The target was a bacterial glutaredoxin, a small thiol-disulfide redox protein. Its site took in a helical face, neighbouring strands and adjoining loops, and the binder was a 114-residue nanobody.

Target sequence: MQPVTLYATATCPYCHRAEQLLAQKGVADVTLIRVDLDADARQRMVTVTGRRTVPQIFVGDTHVGGYDDLAALERAGKLDLLLAGA

Starting nanobody: QVQLVESGGGLVQAEGSLRLSCLVSGDVKYYISMGWYRQAPGKQREFVARINFYDGTYYADSVRGRFTISKDNSKKTLYLQMGSLQPEDTAVYYCRLKIRNYYWGQGTQVTVSS

The predicted pose of the binder on its target:
């Protein structure tokens, strides 16, 4: 299973929805990066995604996007393949 | 501008070891991952190993247990320690950096003789 990274803040509802979806998919080990606690992490998120908003989700090296992008992959039946490394 | 320069390749006998280095130049503070890929003659380039910004490491099944990826951020250098080398490991080895775009080195030849 590919590692999952989630950029988030404490008060972000879509970040919580992303966590819930990943848990429903059986992802046990999500690396949570709190950009509200670490200004360096926020700068890194902007550099590697070109986006200033949370959530931002990575599966391995693949930038999925935000919650809506993650949910769209799940609805299309593609999220399991991405998590498996396909 | 970002440049990657590999070194450390060469000719080695089977069961031998080599250490590859990849020097990253340019203004690179943040990235997703650095990794090694290889391409043998007549084959597609294939994943070897990857290390992410937070030191998580990932290996192709064919090299797990024999190769070790590491990095030294102060020297801006990525390493691949290759042990128990076999003729099937013969390839050009490429360093890759992922930020938003991919950056590739020019490659270094590794040849393992039987």
């Amino acid at each position: 299973m590919q590692p999952v990274t989630l950029y988030a803040t404490a008060t972000c509802p879509y970040c919580h929805r992303a966590e819930q979806l990943l848990a429903q998919k059986g992802v046990a080990d999500v690396t949570l990066i709190r950009v509200d606690l670490d200004a360096d992490a926020r700068q890194r998120m902007v550099t590697v995604t070109g986006r200033r908003t949370v959530p931002q989700i990575f599966v391995g090296d693949t930038h999925v996007g935000g919650y809506d992008d993650l949910a769209a992959l799940e609805r299309a039946g593609k999220l399991d393949l991405l998590l498996a490394g396909a | 501008q970002v440049q990657l320069v590999e070194s450390g390749g060469g000719l080695v006998q089977a069961e031998g070891s080599l250490r590859l280095s990849c020097l990253v130049s340019g203004d690179v503070k943040y990235y997703i991952s650095m990794g090694w890929y290889r391409q043998a003659p007549g084959k597609q380039r294939e994943f070897v190993a990857r290390i992410n910004f937070y030191d998580g490491t990932y290996y192709a099944d064919s090299v797990r247990g024999r190769f070790t990826i590491s990095k030294d951020n102060s020297k801006k250098t990525l390493y691949l320690q290759m042990g128990s080398l076999q003729p099937e490991d013969t390839a050009v080895y490429y360093c890759r950096l992922k930020i938003r775009n991919y950056y590739w080195g020019q490659g270094t030849q590794v040849t393992v003789s039987s």

Numbering runs sequentially along each chain and follows no antibody scheme. All structures and all effects on binding described here came from computational prediction, not from experiment. Each design was built on, and compared with, the best one so far, called the working design.

The first design combined three nanobody edits, Ile32→Val, Tyr54→Thr and Arg100→Phe. Ile32 in CDR1 had rested against target Val48, Phe58 and Asp61, Tyr54 in CDR2 against Ile33 and Arg44, and Arg100 in CDR3 against Val48, Thr49 and Gly50. The combination was predicted to be strongly deleterious. No reliable binding arrangement emerged, and no single edit could be blamed.

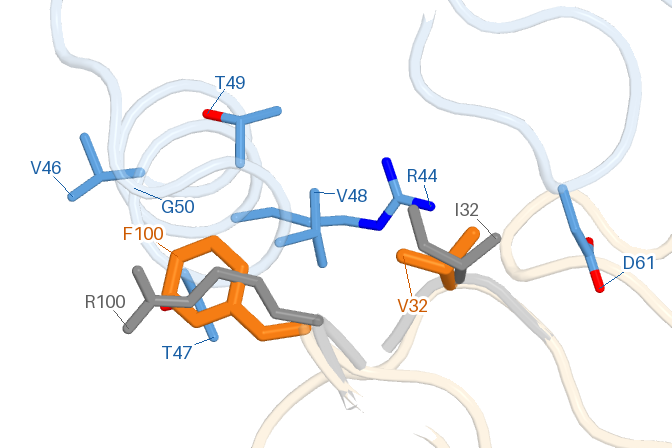
Arg100→Phe and Ile32→Val laid onto the earlier pose near target Val48, Thr49, Gly50 and Asp61, with old side chains gray, new ones orange and target residues blue. In every panel, a dashed line is a polar contact in that particular model; the text goes by what most predictions agree on, which may be fewer bonds.

Arg50→Trp replaced a CDR2 residue that lay against target Asp61 and formed a salt bridge with it. This edit was expected to hurt badly. The nanobody could not be placed with confidence, perhaps because a rigid, uncharged indole was a poor partner for the carboxylate.

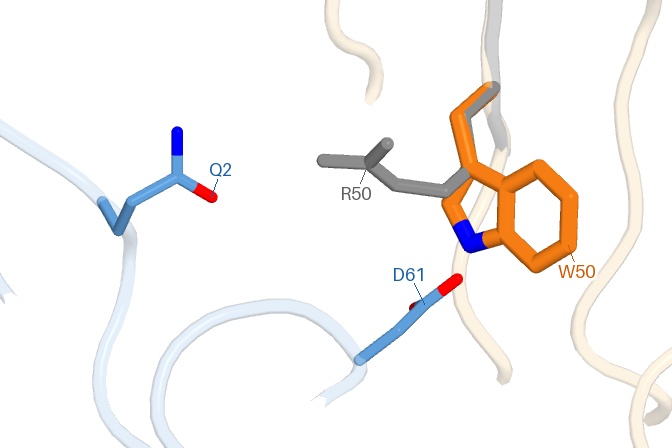
Arg50→Trp laid onto the earlier pose beside target Gln2 and Asp61.

In CDR1, Tyr30→Leu changed a residue that hydrogen-bonded to target Asp40 and Gln43 and lay along the helix at Arg44 and Thr47. The prediction was that it would be very harmful, and the complex had no dependable geometry. A purely nonpolar side chain probably suited this polar surface poorly.

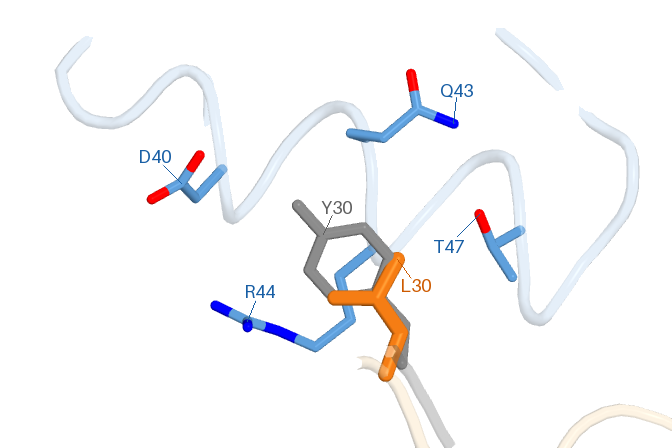
Tyr30→Leu with target Asp40, Gln43, Arg44 and Thr47.

Ile32→Val was then tried alone, removing one carbon from the side chain that met target Val48, Phe58 and Asp61. It was predicted to be beneficial and entered the working design. Valine kept the same partners, although the salt bridge from nanobody Lys29 to target Asp40 disappeared. The smaller side chain may have fitted more comfortably, but the contacts themselves did not explain the gain.

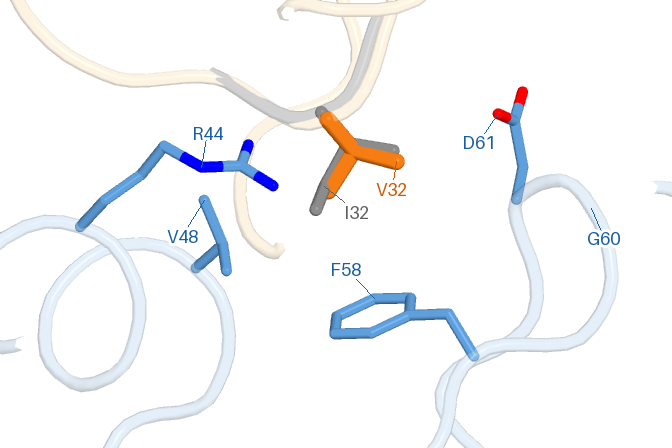
Ile32→Val with target Val48, Phe58 and Asp61.

The next design carried Phe53→Trp, Arg100→Leu and Tyr102→Ile. Phe53 in CDR2 had leaned on target Arg44, while in CDR3 Arg100 covered Val48 to Gly50 and Tyr102 only grazed Asp61. Together the edits were expected to hurt severely. No credible complex was obtained. As in the first design, Arg100 had become hydrophobic, but again its effect could not be separated from the others.

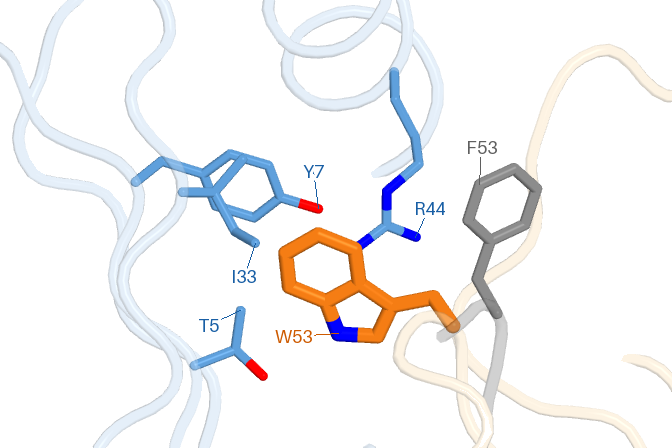
Phe53→Trp laid onto the earlier pose near target Tyr7, Ile33 and Arg44.

Arg50→Ala truncated a side chain that now hydrogen-bonded to target Gln2 as well as pairing with Asp61. It was predicted to be highly deleterious, leaving the placement of the nanobody uncertain. Since small alanine fared like large tryptophan, loss of arginine's polar contacts seemed a likelier cause than crowding.

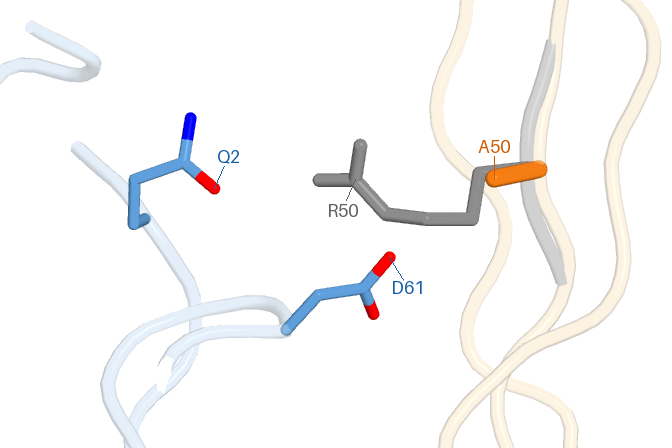
Arg50→Ala laid onto the earlier pose beside target Gln2 and Asp61.

Tyr54→Asp put an acid in place of a ring that contacted target Ile33 and Arg44 and hydrogen-bonded to the latter. The edit was expected to help and was carried forward. Asp54 merely brushed target Thr31, while nanobody Phe53 gained contact with Ile33 and Arg50 lost its salt bridge to Asp61. A negative charge near target Arg44 may have been favorable, although no salt bridge joined them in this model.

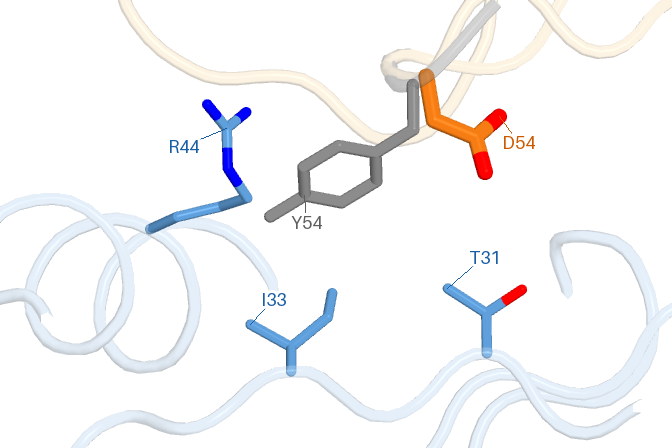
Tyr54→Asp with target Thr31, Ile33 and Arg44.

Arg50→Gln offered a neutral amide where arginine still hydrogen-bonded to target Gln2 and lay against Asp61. This was predicted to be very harmful. Gln50 scarcely reached Asp61, and the nanobody shifted, losing the hydrogen bond from its Tyr30 to Asp40 and the contacts of its Phe53 with Ile33 and Lys98 with Asp61. The salt bridge had already been absent, so arginine's reach and hydrogen bonding probably mattered alongside its charge.

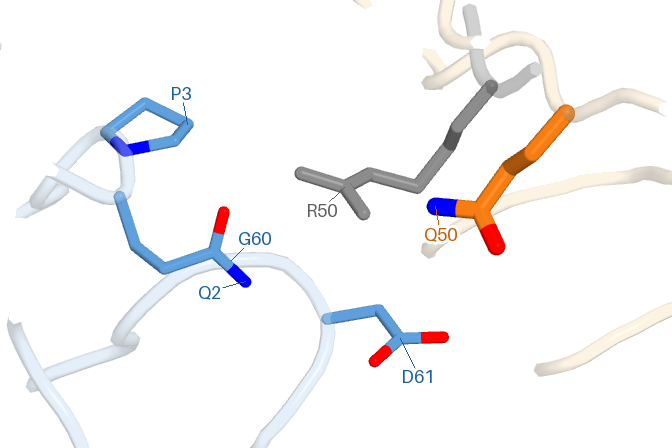
Arg50→Gln with target Gln2, Pro3, Gly60 and Asp61.

Phe53→Met exchanged the ring lying on target Ile33 and Arg44 for a flexible chain. The effect was predicted to be neutral, and the working design was unchanged. Met53 touched Arg44 but not Ile33, while salt bridges formed from nanobody Arg50 to Asp61 and from Asp54 to Arg44. These gains may have offset the lost packing.

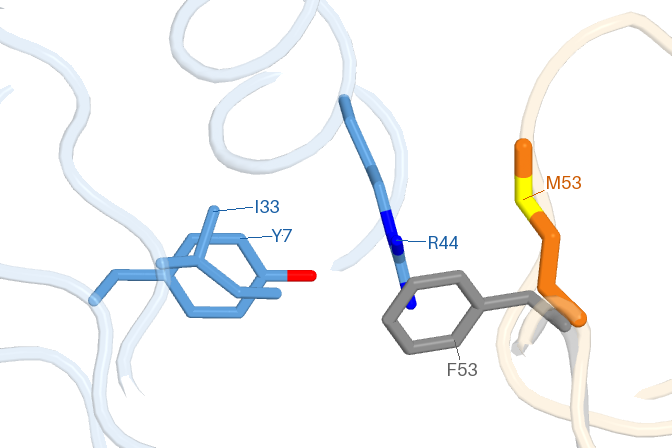
Phe53→Met with target Tyr7, Ile33 and Arg44.

Phe53→Tyr added a hydroxyl to that same ring against Ile33 and Arg44. It was predicted to be harmless but no improvement, and was not kept. Tyr53 also retained only Arg44, suggesting that contact with target Ile33 was dispensable.

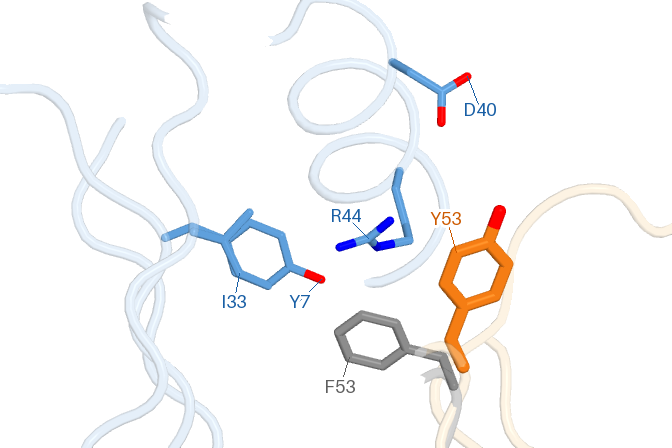
Phe53→Tyr with target Tyr7, Ile33, Asp40 and Arg44.

Tyr30→Glu introduced a carboxylate where tyrosine hydrogen-bonded to target Asp40 and covered Gln43, Arg44 and Thr47. It was expected to hurt greatly. The model settled on no trustworthy arrangement, plausibly because Asp40 repelled the new charge.

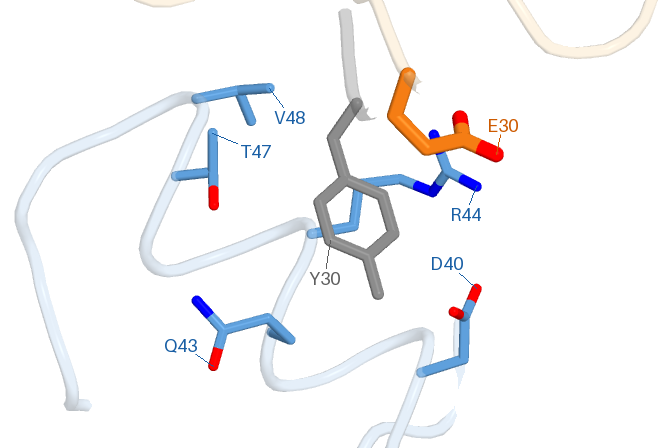
Tyr30→Glu laid onto the earlier pose near target Asp40, Gln43, Arg44 and Thr47.

Val32→Ile restored the original residue at the position facing target Val48, Phe58 and Asp61. The reversal was predicted to be harmful. The partners again stayed the same, so the preference for valine held in a second background and perhaps reflected a subtle difference in fit.

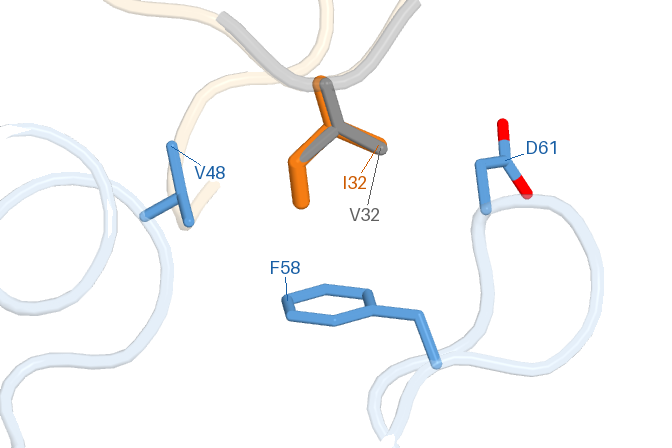
Val32→Ile with target Val48, Phe58 and Asp61.

Met34→Leu, Phe53→Met and Gly56→Asn were made together. Neither Met34 in CDR1 nor Gly56 in CDR2 had touched the target consistently, whereas Phe53 lay on Ile33 and Arg44. The set was predicted to be helpful, and all three edits joined the working design. Leu34 made no lasting contact and Met53 kept Arg44, while Asn56 settled against target Pro3 and hydrogen-bonded to Thr31. Nanobody Asp54 also packed against Thr31, and the Arg50 and Asp54 salt bridges seen earlier with Met53 returned. Because Met53 alone had been neutral, Asn56 was a plausible contributor, though it was not separated from Leu34.

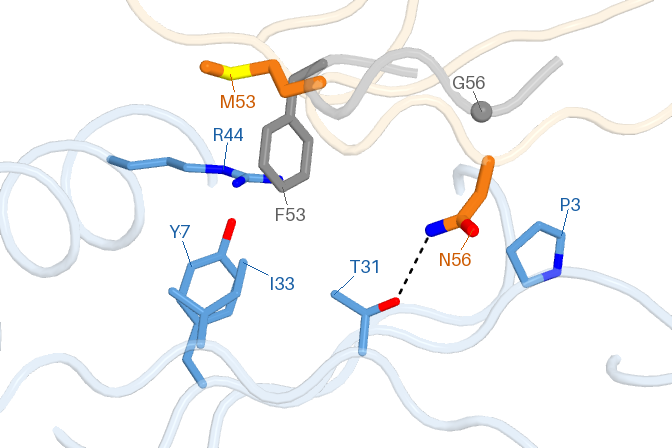
Phe53→Met and Gly56→Asn with target Pro3, Thr31, Ile33 and Arg44.

Tyr30→Asn shortened the residue that hydrogen-bonded to target Asp40 and Gln43 and lay over Arg44 and Thr47. The edit was predicted to be neutral, and tyrosine was retained. Asn30 touched only Arg44 and Thr47, without the hydrogen bonds. Set beside leucine and glutamate, this suggested that an uncharged polar side chain mattered more than the ring, although the improved background may also have cushioned the change.

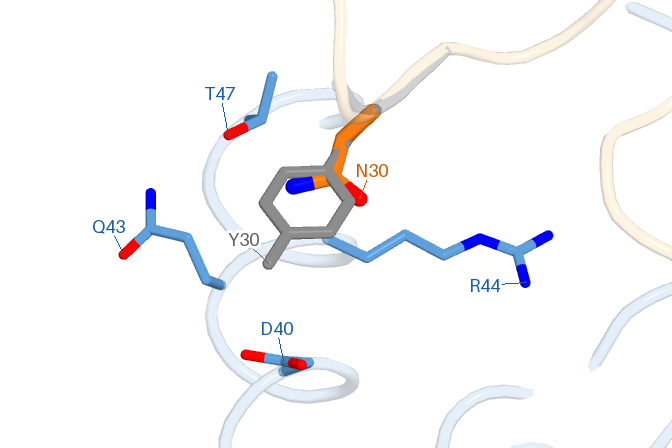
Tyr30→Asn with target Asp40, Gln43, Arg44 and Thr47.

Asn56→Ser altered the side chain that met target Pro3 and hydrogen-bonded to Thr31. A strongly deleterious effect was predicted. Ser56 made no persistent contact, nanobody Asp54 left Thr31, and the salt bridges of both Arg50 and Asp54 were lost. Serine was probably too short to reach the target, which supported a role for Asn56 in steadying CDR2.

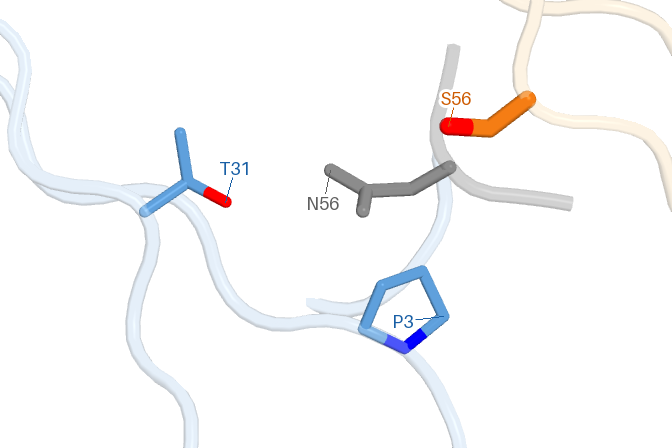
Asn56→Ser with target Pro3 and Thr31.

Another design combined Arg50→Ser, Tyr58→Lys and Arg100→Lys. Arg50 had engaged target Gln2 and Asp61, and Arg100 had lain on Thr47, Val48 and Gly50. Tyr58 in CDR2 had covered Met1 to Pro3 and hydrogen-bonded to the backbone of Ala84. These edits were expected to hurt substantially. Ser50 hardly met Asp61, Lys58 only skimmed Gln2, and Lys100 lay on Thr49 instead. Nanobody Tyr30 lost its hydrogen bond to Gln43, and Asp54 and Asn56 lost their packing. Earlier results made Arg50 a likely factor, but the other edits could have contributed.

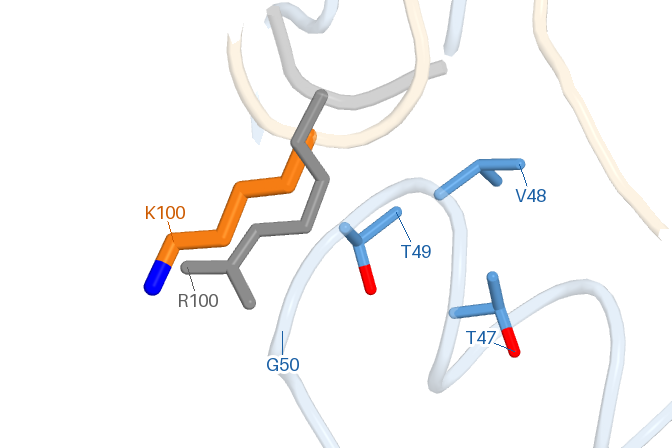
Arg100→Lys with target Thr47, Val48, Thr49 and Gly50.

Lys29→Leu removed the CDR1 charge that formed a salt bridge with target Asp40. It was predicted to be very harmful. Leu29 made no steady contact, the hydrogen bond from nanobody Tyr30 to Gln43 vanished, and Asp54 and Asn56 no longer packed on Thr31 and Pro3. Lysine may have helped orient the nanobody, although the bridge alone was an incomplete explanation, having lapsed when Ile32→Val was expected to help.

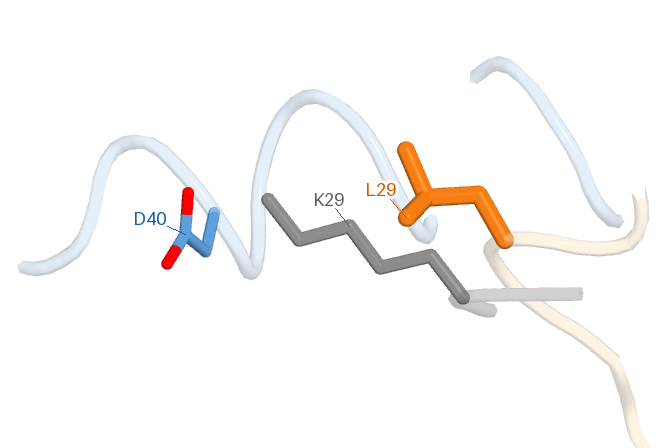
Lys29→Leu with target Asp40.

Tyr30→Asn was also combined with Asn52→Lys and Arg96→Lys. Tyr30 had spanned target Asp40, Gln43, Arg44 and Thr47, Asn52 in CDR2 had lightly touched Pro3 and Thr5, and Arg96 in CDR3 had formed a salt bridge with Asp61. The design was predicted to be severely deleterious and yielded no convincing complex. Since Asn30 alone had been tolerated, one or both lysines, or their combination with it, were probably responsible.

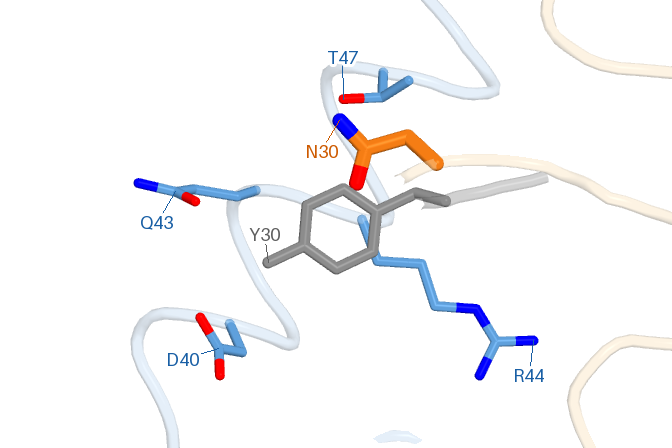
Tyr30→Asn laid onto the earlier pose near target Asp40, Gln43, Arg44 and Thr47.

The best design overall carried Ile32→Val, Met34→Leu, Phe53→Met, Tyr54→Asp and Gly56→Asn. It was predicted to bind far better than the starting nanobody, and its interface was modelled with confidence.

Final nanobody: QVQLVESGGGLVQAEGSLRLSCLVSGDVKYYVSLGWYRQAPGKQREFVARINMDDNTYYADSVRGRFTISKDNSKKTLYLQMGSLQPEDTAVYYCRLKIRNYYWGQGTQVTVSS

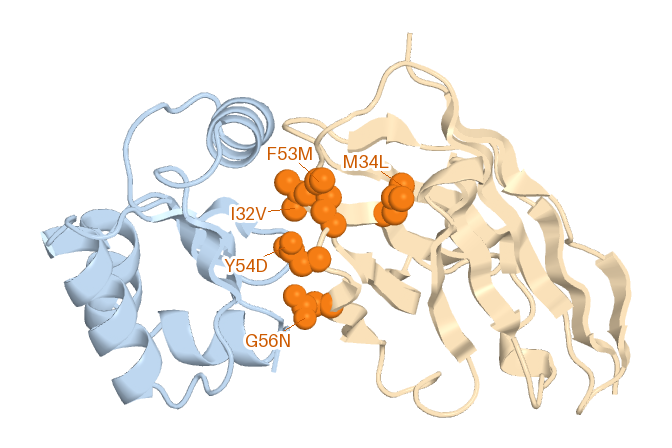
The whole final complex, with the target pale blue, the nanobody pale orange and side chains differing from the start as orange spheres.

The predictions favored a binder that surrounded target Asp61 with basic and polar groups, namely Arg50, Arg96, Lys98 and Ser33. Arg50, which also reached target Gln2, tolerated none of the replacements tried. On the target helix, they favored Lys29 opposite Asp40 and an uncharged polar residue at binder position 30, either tyrosine or asparagine. Valine was preferred to isoleucine at position 32, against target Val48 and Phe58. In CDR2, the favored arrangement placed Asp54 near target Arg44 and Asn56 against Pro3 and Thr31, while position 53 accepted methionine, phenylalanine or tyrosine. Tyr58, Arg96 and Arg100 were changed only alongside other residues, so keeping them was the cautious choice. The predictions argued against removing Arg50, placing leucine at 29, placing leucine or glutamate at 30, and shortening Asn56 to serine.